Fitting a minibinder to the sheet face of SirA

The site on SirA, the sporulation inhibitor of replication protein from Bacillaceae, is a stretch of beta sheet where methionine, isoleucine and aromatic side chains lie among polar and charged ones. A binder has to cover the greasy parts while leaving the polar groups access to water or a hydrogen-bonding partner. Here an 87-residue minibinder meets that surface mainly with its second helix, helped by its second and third strands.

Target sequence: MREYNIYIIKDDVANDYYGLEAKLFQLFEENRRAKGYLKEVTDQQIRFIIKPVAIGSLDKFIRQQLQDVEGYSCMGNKHFIIMDEMNSQSGLYLDREHITLFSEGAYDAEACFFEVLRKFHPYFMAIDFVHKRYGWLRPIKSLEFVQYP

Starting binder sequence: MRTFDFILTGYDEEGRLVENLRIRVSVEEVTEEVEELLEEIRELAREYRKATKVRKRARLLVRVFKILGRLRKILGPGIRIEQEALN

Predicted complex (target, then binder):
């Protein structure tokens, strides 16, 4: 079973750390291992760089996006996609500081959740601590203002 | 219709209540296949109460929803499934 912590990174932090995502990962990894005062310091550092998850809005958005998807179910703020034919299944749990995504088998179910999340916000960062993998759900890009005449 | 209630109660490792949900399944007919599936849900609810890790509870919920999905495929309009959080 794969497990991801998915955080919303503040806009300025996401843009400032473009190409430097390893430093963000190192902070989250250090915080996971930390105890005592180091845990408190790294907790504060993480809270400074992340945005709270808007649980109510995100829950509603996920339900709207997936309501017609076969194998989708929900219970409270927990969401599930089960694709038996692909041997793929995933569960998404909402919390204020981050999202937790559990996955088993093929990647089809978790990819569905990733597609929904990247439509909701541009700066989701997913972290798999066990396999030391991390990345943006959507490529970081500068917003360009289009001037109309 | 016959109604079956399944109570999913979850506790964390510290014994704190983190989930208390009723799943109510109402069916027009109870065949042998339907009864077996309902009994599987009952067993999963017992395991759910004993699970203290979020990962294990998530796996058990996936199994419950797989069975509910199968029941919907078997019974079509002859099944109603409702969820209610218990306080």
């Amino acid at each position: 079973m794969r497990e991801y912590n998915i955080y919303i990174i503040k806009d300025d932090v996401a843009n400032d750390y473009y190409g430097l995502e390893a430093k963000l990962f190192q902070l989250f990894e250090e915080n996971r291992r930390a105890k005592g005062y180091l845990k408190e310091v790294t907790d504060q550092q993480i809270r400074f760089i992340i945005k709270p998850v808007a649980i109510g809005s995100l829950d509603k958005f996920i339900r709207q996006q997936l309501q017609d998807v076969e194998g989708y179910s929900c219970m409270g703020n927990k969401h599930f996609i089960i694709m038996d034919e692909m041997n793929s299944q995933s569960g998404l749990y909402l919390d204020r500081e981050h999202i937790t995504l559990f996955s088993e088998g093929a990647y089809d179910a978790e990819a569905c959740f990733f597609e929904v999340l990247r439509k909701f916000h541009p700066y989701f960062m997913a972290i798999d601590f066990v396999h030391k993998r991390y990345g943006w759900l959507r490529p970081i890009k500068s917003l360009e203002f289009v001037q109309y005449p | 219709m016959r109604t079956f209630d399944f109570i999913l109660t979850g506790y964390d490792e510290e014994g704190r209540l983190v989930e208390n949900l009723r799943i109510r399944v109402s069916v027009e007919e109870v065949t042998e296949e339907v009864e077996e599936l309902l009994e599987e849900i009952r067993e999963l609810a017992r395991e759910y109460r004993k699970a203290t890790k979020v990962r294990k509870r998530a796996r058990l919920l996936v199994r419950v929803f797989k069975i509910l999905g199968r029941l919907r495929k078997i019974l079509g309009p002859g099944i109603r499934i409702e969820q209610e959080a218990l306080n």

All structures and effects here come from comparing computed models, and none is measured. Each mutant is built on and compared with the best design so far, called the reference, which at first is the starting binder.

Leu61Ala, in the binder's second helix, makes predicted binding weaker. The leucine lies against Met75, Lys78 and Phe80 of SirA, whereas the alanine mutant cannot be placed reliably on the target. A methyl group is probably too short to cover this largely nonpolar patch, so Leu61 stays.

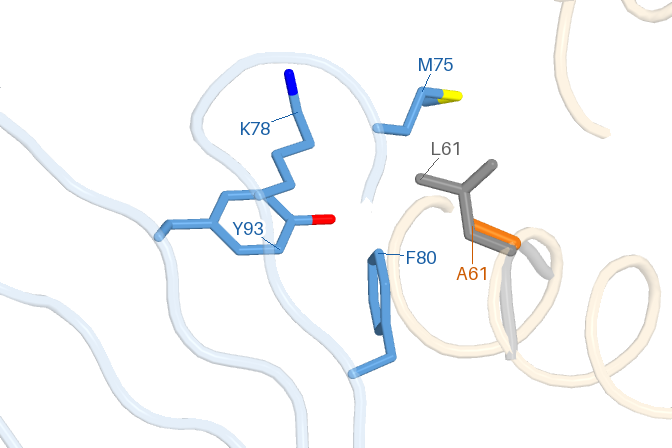
Leu61Ala laid onto the reference pose, with the old side chain gray, the new one orange, and target residues Met75, Lys78, Phe80 and Tyr93 blue. Dashes in these pictures mark polar contacts in a single prediction; a bond that most other predictions lack is treated as absent in the text.

Val62Asn, one residue along, is predicted to destabilize the complex. Valine touches the target's Phe80, Ile82 and Gln89, and with asparagine there is no dependable pose to inspect. My inference is that an amide gives up water here without enough in return. The reference keeps its valine.

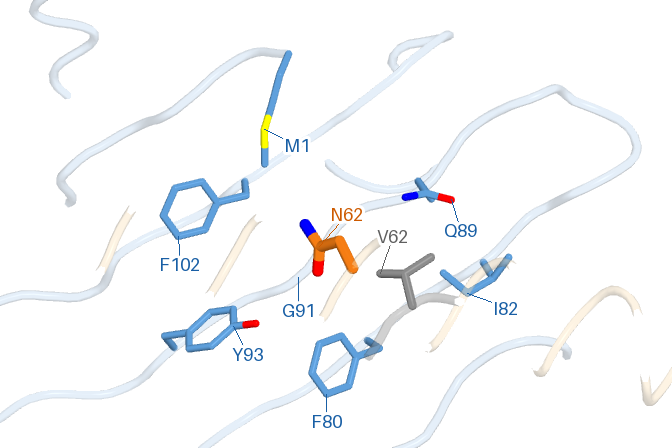
Val62Asn with nearby target residues, including Phe80, Ile82 and Gln89.

With Gly69His, farther along the helix, predicted binding is much stronger. Glycine makes no consistent contact, while histidine reaches Ile82 and Asp84 of SirA. Binder Phe65 also gains contact with Ile82, although Val62 leaves it, Val54 leaves target Phe102, and Lys66 loses its hydrogen bond to target Gln89. An imidazole plausibly suits this border between a hydrocarbon and an acid because it has both a flat face and polar nitrogens. This mutant becomes the reference.

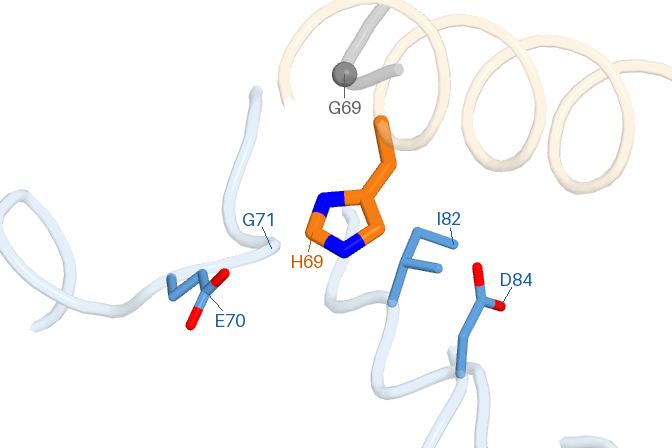
Gly69His beside target residues Glu70, Gly71, Ile82 and Asp84.

His69Val leaves predicted binding much weaker. Valine only grazes target Ile82 and misses Asp84. Binder Phe65 loses Ile82 as well, while Val54 returns to target Phe102. Simply having a side chain at 69 is evidently not enough, and the reach or polarity of histidine seems to matter. His69 is retained.

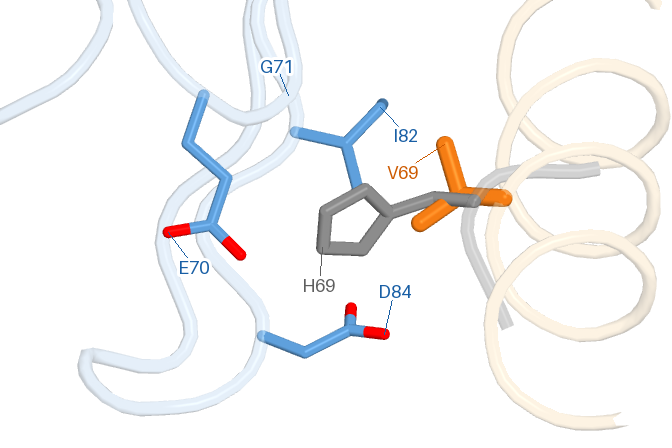
His69Val with Glu70, Gly71, Ile82 and Asp84 of the target.

Phe65Gln, a helical turn before His69, is predicted to stabilize the complex greatly. The phenyl ring lies across target Ser73, Met75, Phe80 and Ile82. Glutamine keeps Phe80 and Ile82, gives up Met75 and hydrogen-bonds to Ser73. Elsewhere, binder Leu21 picks up target Lys78, while binder Ile23 and Val62 lose Met75 and Phe80, respectively. The likely benefit is that the amide satisfies a hydroxyl that the ring could only cover. Gln65 joins His69 in the reference.

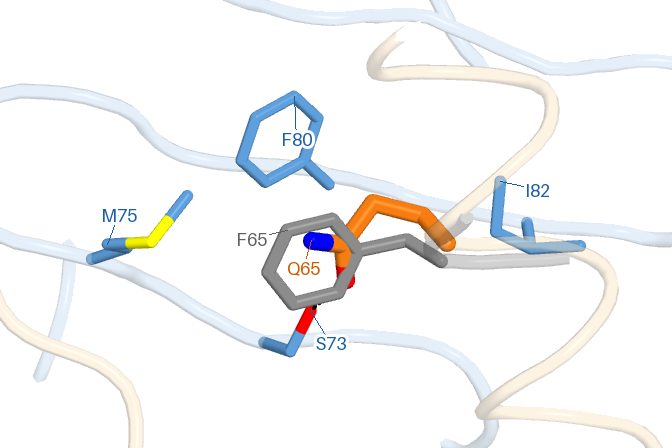
Phe65Gln among target residues Ser73, Met75, Phe80 and Ile82.

Arg55Gln, near the start of the helix, leaves predicted binding about the same. Arginine rests on target Met1, hydrogen-bonds to its backbone and forms a salt bridge with Glu3, whereas glutamine just brushes Glu3 and Phe102. The arginine contacts may be worth little overall, as often happens when water competes for an ion pair. The reference is unchanged.

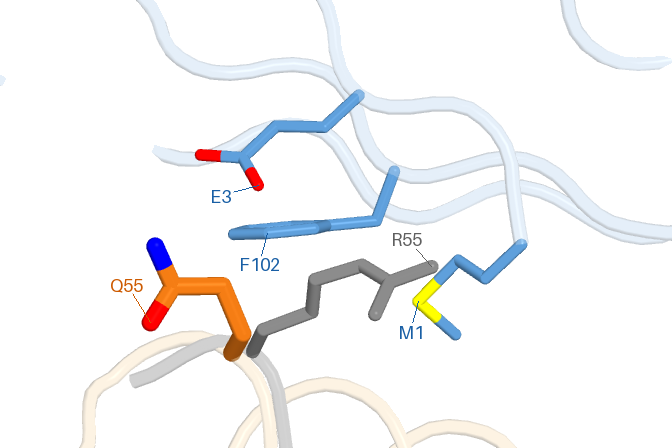
Arg55Gln near Met1, Glu3 and Phe102 of the target.

Arg55Phe is predicted to destabilize the complex severely. The binder adopts a different pose, in which residue 55 has left target Met1 and Glu3 and sits against Ile82, Gln89, Ser90, Phe102 and Glu104. Since glutamine is tolerated, the missing salt bridge is an unlikely cause. More probably the aromatic ring favors another patch at the expense of the rest of the interface. Arg55 stays.

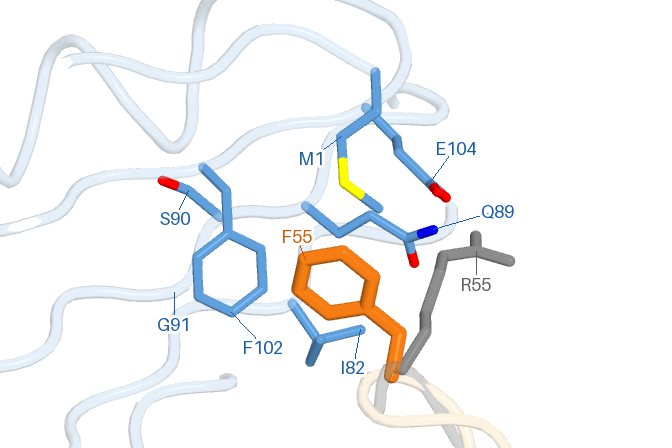
Arg55Phe, with the old binder laid onto the new pose, near target Ile82, Gln89, Ser90, Phe102 and Glu104.

Glu84Trp, in the binder's third strand, gives much weaker predicted binding. Both side chains only skim target Met75, but the pose shifts and binder Arg55 loses its hydrogen bond to the Met1 backbone. The local contacts do not explain so large an effect, and the replacement is dropped.

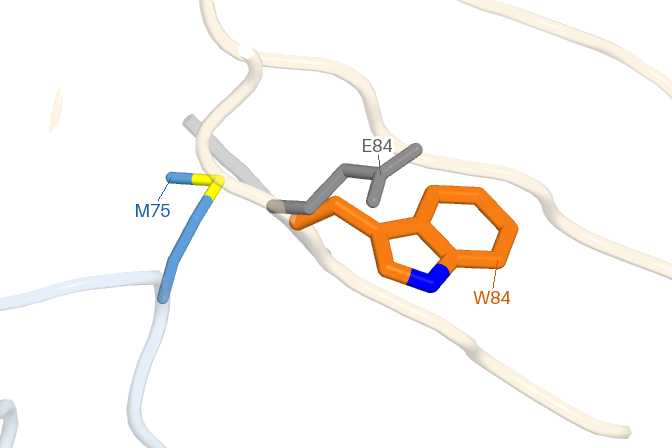
Binder replacement Glu84Trp beside target Met75.

Val62Leu, back on the helix, makes predicted binding stronger. In the current reference, valine contacts only target Gln89. Leucine instead reaches Ser90 and Glu104, and binder Val54 regains target Phe102. The longer nonpolar side chain probably fills the space better, and leucine is also generally more comfortable in a helix than beta-branched valine. The reference now carries Leu62, Gln65 and His69.

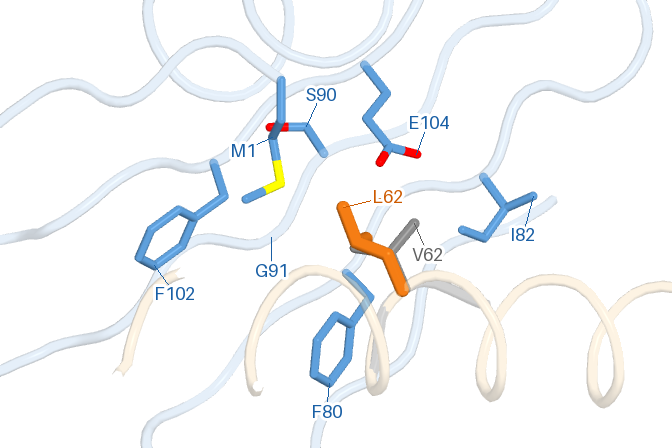
Val62Leu with surrounding target residues, including Ser90, Phe102 and Glu104.

For Glu84Leu, predicted binding is far weaker. The binder's glutamate has only marginal contact with target Met75, yet the leucine mutant has no trustworthy placement. Both hydrophobic replacements at this position fare badly, which could reflect a role for glutamate within the binder itself, though the interface offers no clear reason. Glu84 is kept.

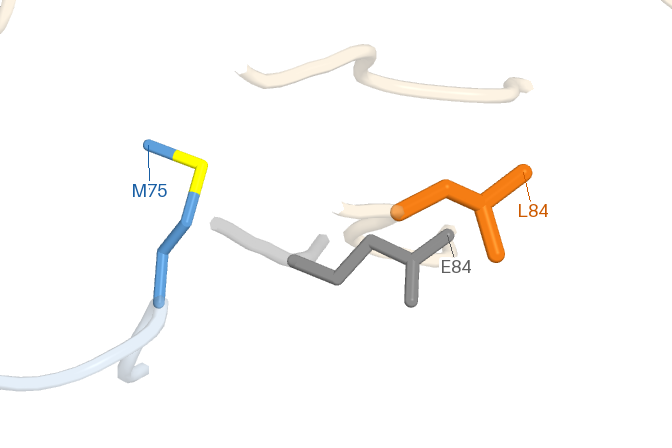
Glu84Leu laid onto the reference pose, with target Met75.

Arg55Lys has no appreciable effect on predicted binding. Lysine preserves the contact with target Met1 and the hydrogen bond to its backbone, adds contact with Phe102, and lacks the salt bridge to Glu3. That fits the idea that this ion pair is dispensable. Arginine remains in the reference.

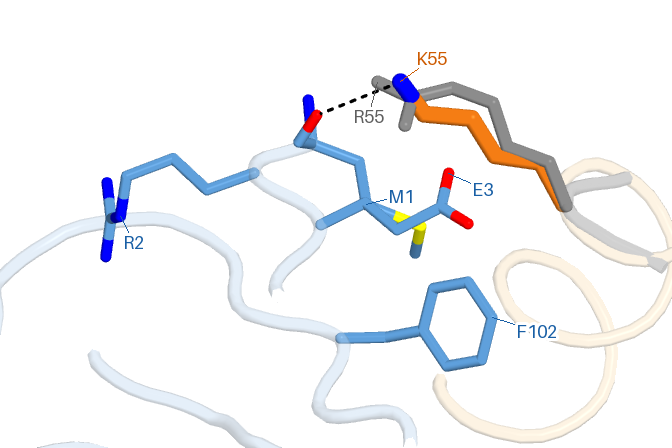
Arg55Lys alongside target Met1, Arg2, Glu3 and Phe102.

Ala58Thr is predicted neither to stabilize nor to destabilize the complex noticeably. This helix alanine sits against target Tyr93 and Phe102. Threonine keeps both, touches Met1 and hydrogen-bonds to Tyr93. Binder Leu62 and His69 gain target Phe80 and Glu70, respectively, while Arg59 loses Met1. The added contacts may merely repay the cost of a buried hydroxyl and a beta-branched residue in a helix, and Ala58 stays.

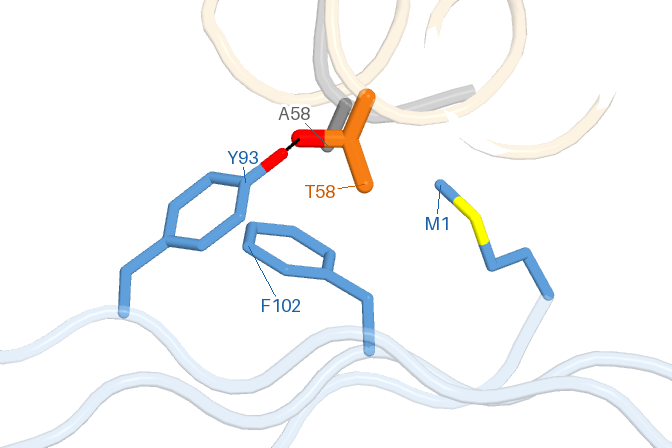
Ala58Thr with Met1, Tyr93 and Phe102 of the target.

With Arg55Val, predicted binding is essentially unchanged. Valine trades the contacts with target Met1 and Glu3 for one with Phe102, which neighboring binder residue Val54 gives up. A small hydrophobic residue is thus tolerated, suggesting that the trouble with phenylalanine lies in its size or shape. Valine is not carried forward.

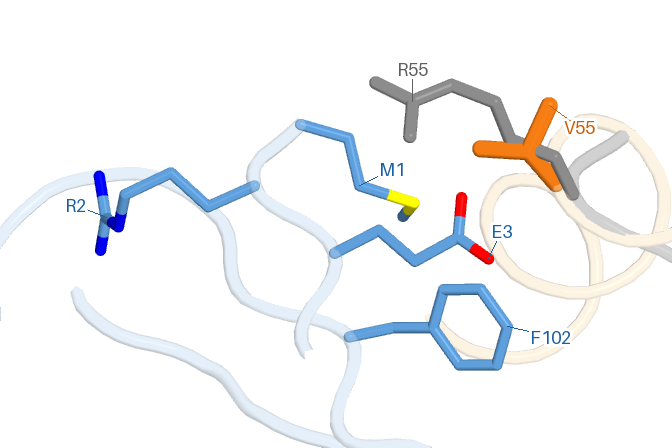
Arg55Val near target residues Met1, Arg2, Glu3 and Phe102.

Arg55Asp reverses the charge, and predicted binding stays about level. Aspartate makes only glancing contact with target Met1, Glu3 and Phe102, with neither of arginine's polar interactions. If attraction to Glu3 were important, an acid here should be costly, so charge at this position appears to matter little. The reference stands.

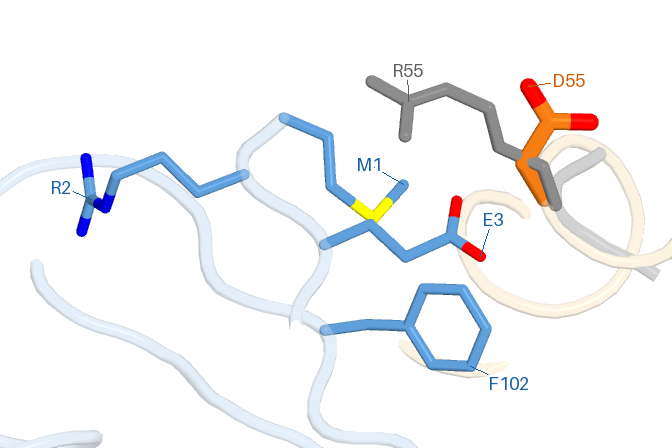
Arg55Asp with the target's Met1, Arg2, Glu3 and Phe102.

Leu62Asp is predicted to destabilize the complex strongly. Where leucine rests against target Ser90 and Glu104, aspartate hydrogen-bonds to Gln89 through both backbone and side chain, and brings its negative charge close to Glu104. Binder Gln65 and Lys66 both lose target Ile82, although His69 gains a hydrogen bond to target Asp84 and Ile23 regains Met75. Repulsion and the cost of stripping water from a carboxylate probably outweigh the new bonds. As with asparagine earlier, a short polar residue does poorly here, and Leu62 is retained.

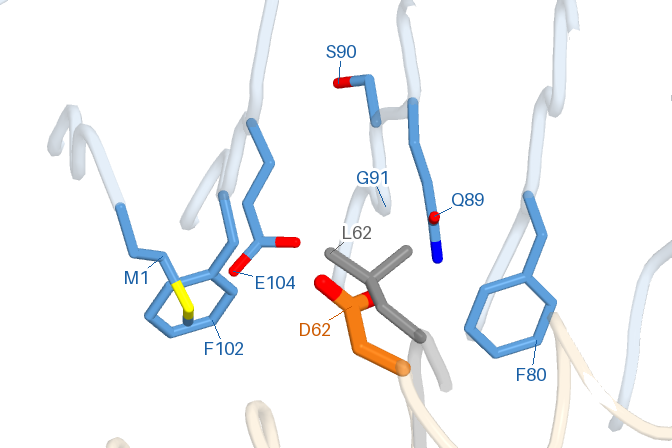
Leu62Asp among target residues including Gln89, Ser90 and Glu104.

Arg59His, also on the second helix, produces no real change in predicted binding. Either residue lies against target Met1. Histidine adds a hydrogen bond to Glu104, while binder Val54 loses target Phe102. These changes may cancel, or each may be worth little, and the reference keeps Arg59.

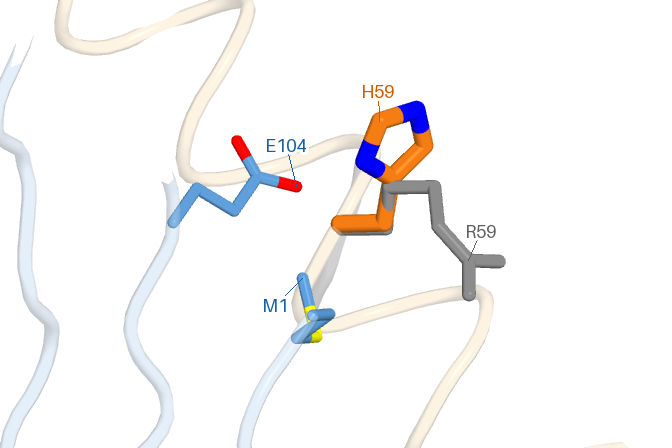
Arg59His with target residues Met1 and Glu104.

His69Asp makes predicted binding much weaker. Histidine covers target Ile82 and Asp84, but the aspartate mutant yields no reliable arrangement of the complex. A short acid would presumably lose that coverage and face like charges at target Asp84 and Glu70. His69 stays, having fared far better than glycine, valine or aspartate.

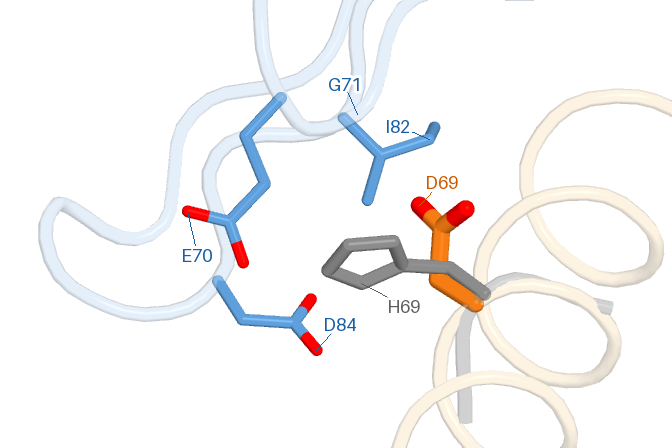
His69Asp laid onto the reference pose, near target Glu70, Gly71, Ile82 and Asp84.

Arg59Leu roughly matches the reference in predicted binding. Leucine maintains the contact with target Met1, and binder Val54 again loses Phe102. Arginine, histidine and leucine all offer the methionine some surface to rest on, so a positive charge seems unnecessary. The replacement is not adopted.

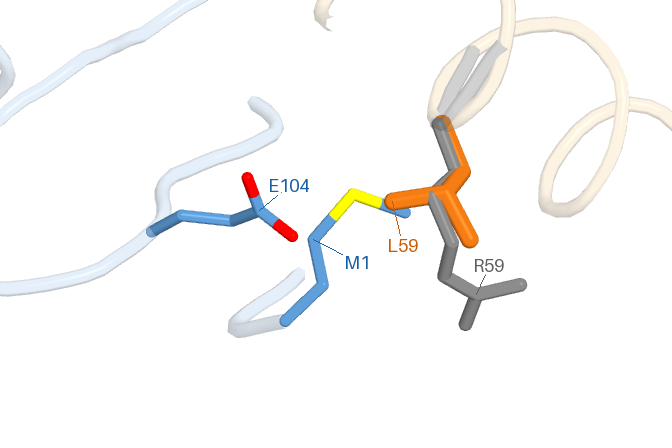
Arg59Leu beside Met1 and Glu104 of the target.

The best design of the series combines Val62Leu, Phe65Gln and Gly69His. Its predicted binding is much stronger than that of the starting binder, and its interface is modelled with confidence.

Final binder sequence: MRTFDFILTGYDEEGRLVENLRIRVSVEEVTEEVEELLEEIRELAREYRKATKVRKRARLLLRVQKILHRLRKILGPGIRIEQEALN

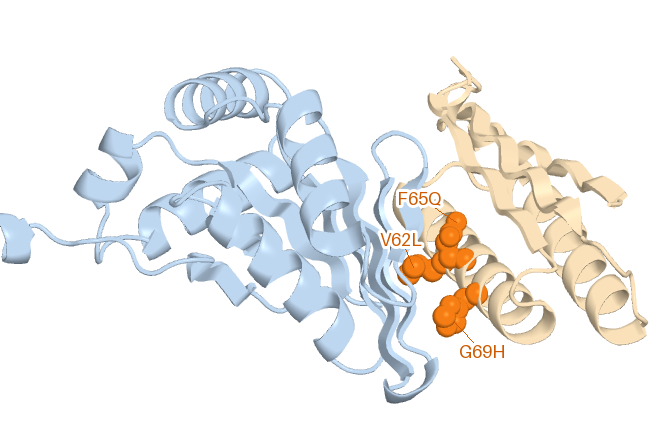
The whole final complex, with SirA pale blue, the binder pale orange, and the side chains that differ from the start as orange spheres.

Against this face of SirA, the predictions favor a helix whose side chains follow the changing chemistry of the sheet, with binder positions 61, 62, 65 and 69 carrying the interface. They favor leucine at 61 over target Met75, Lys78 and Phe80, and leucine at 62 reaching toward Ser90 and Glu104. At 65 they prefer glutamine, which can hydrogen-bond to Ser73 while lying against Phe80 and Ile82, and at 69 histidine, which spans Ile82 and Asp84. Around this core, the final model pairs binder Glu19 with target Lys78 and binder Lys73 with target Glu85, though no mutant tests those salt bridges.

Binder positions 55 and 59 accept varied side chains, and 58 takes alanine or threonine, with no predicted reward for the extra hydrogen bonds seen at 58 and 59. The choices to avoid, on these predictions, are trimming 61 to alanine, a short polar or acidic residue at 62, a small or acidic one at 69, phenylalanine at 55, and hydrophobic replacements for the binder's Glu84.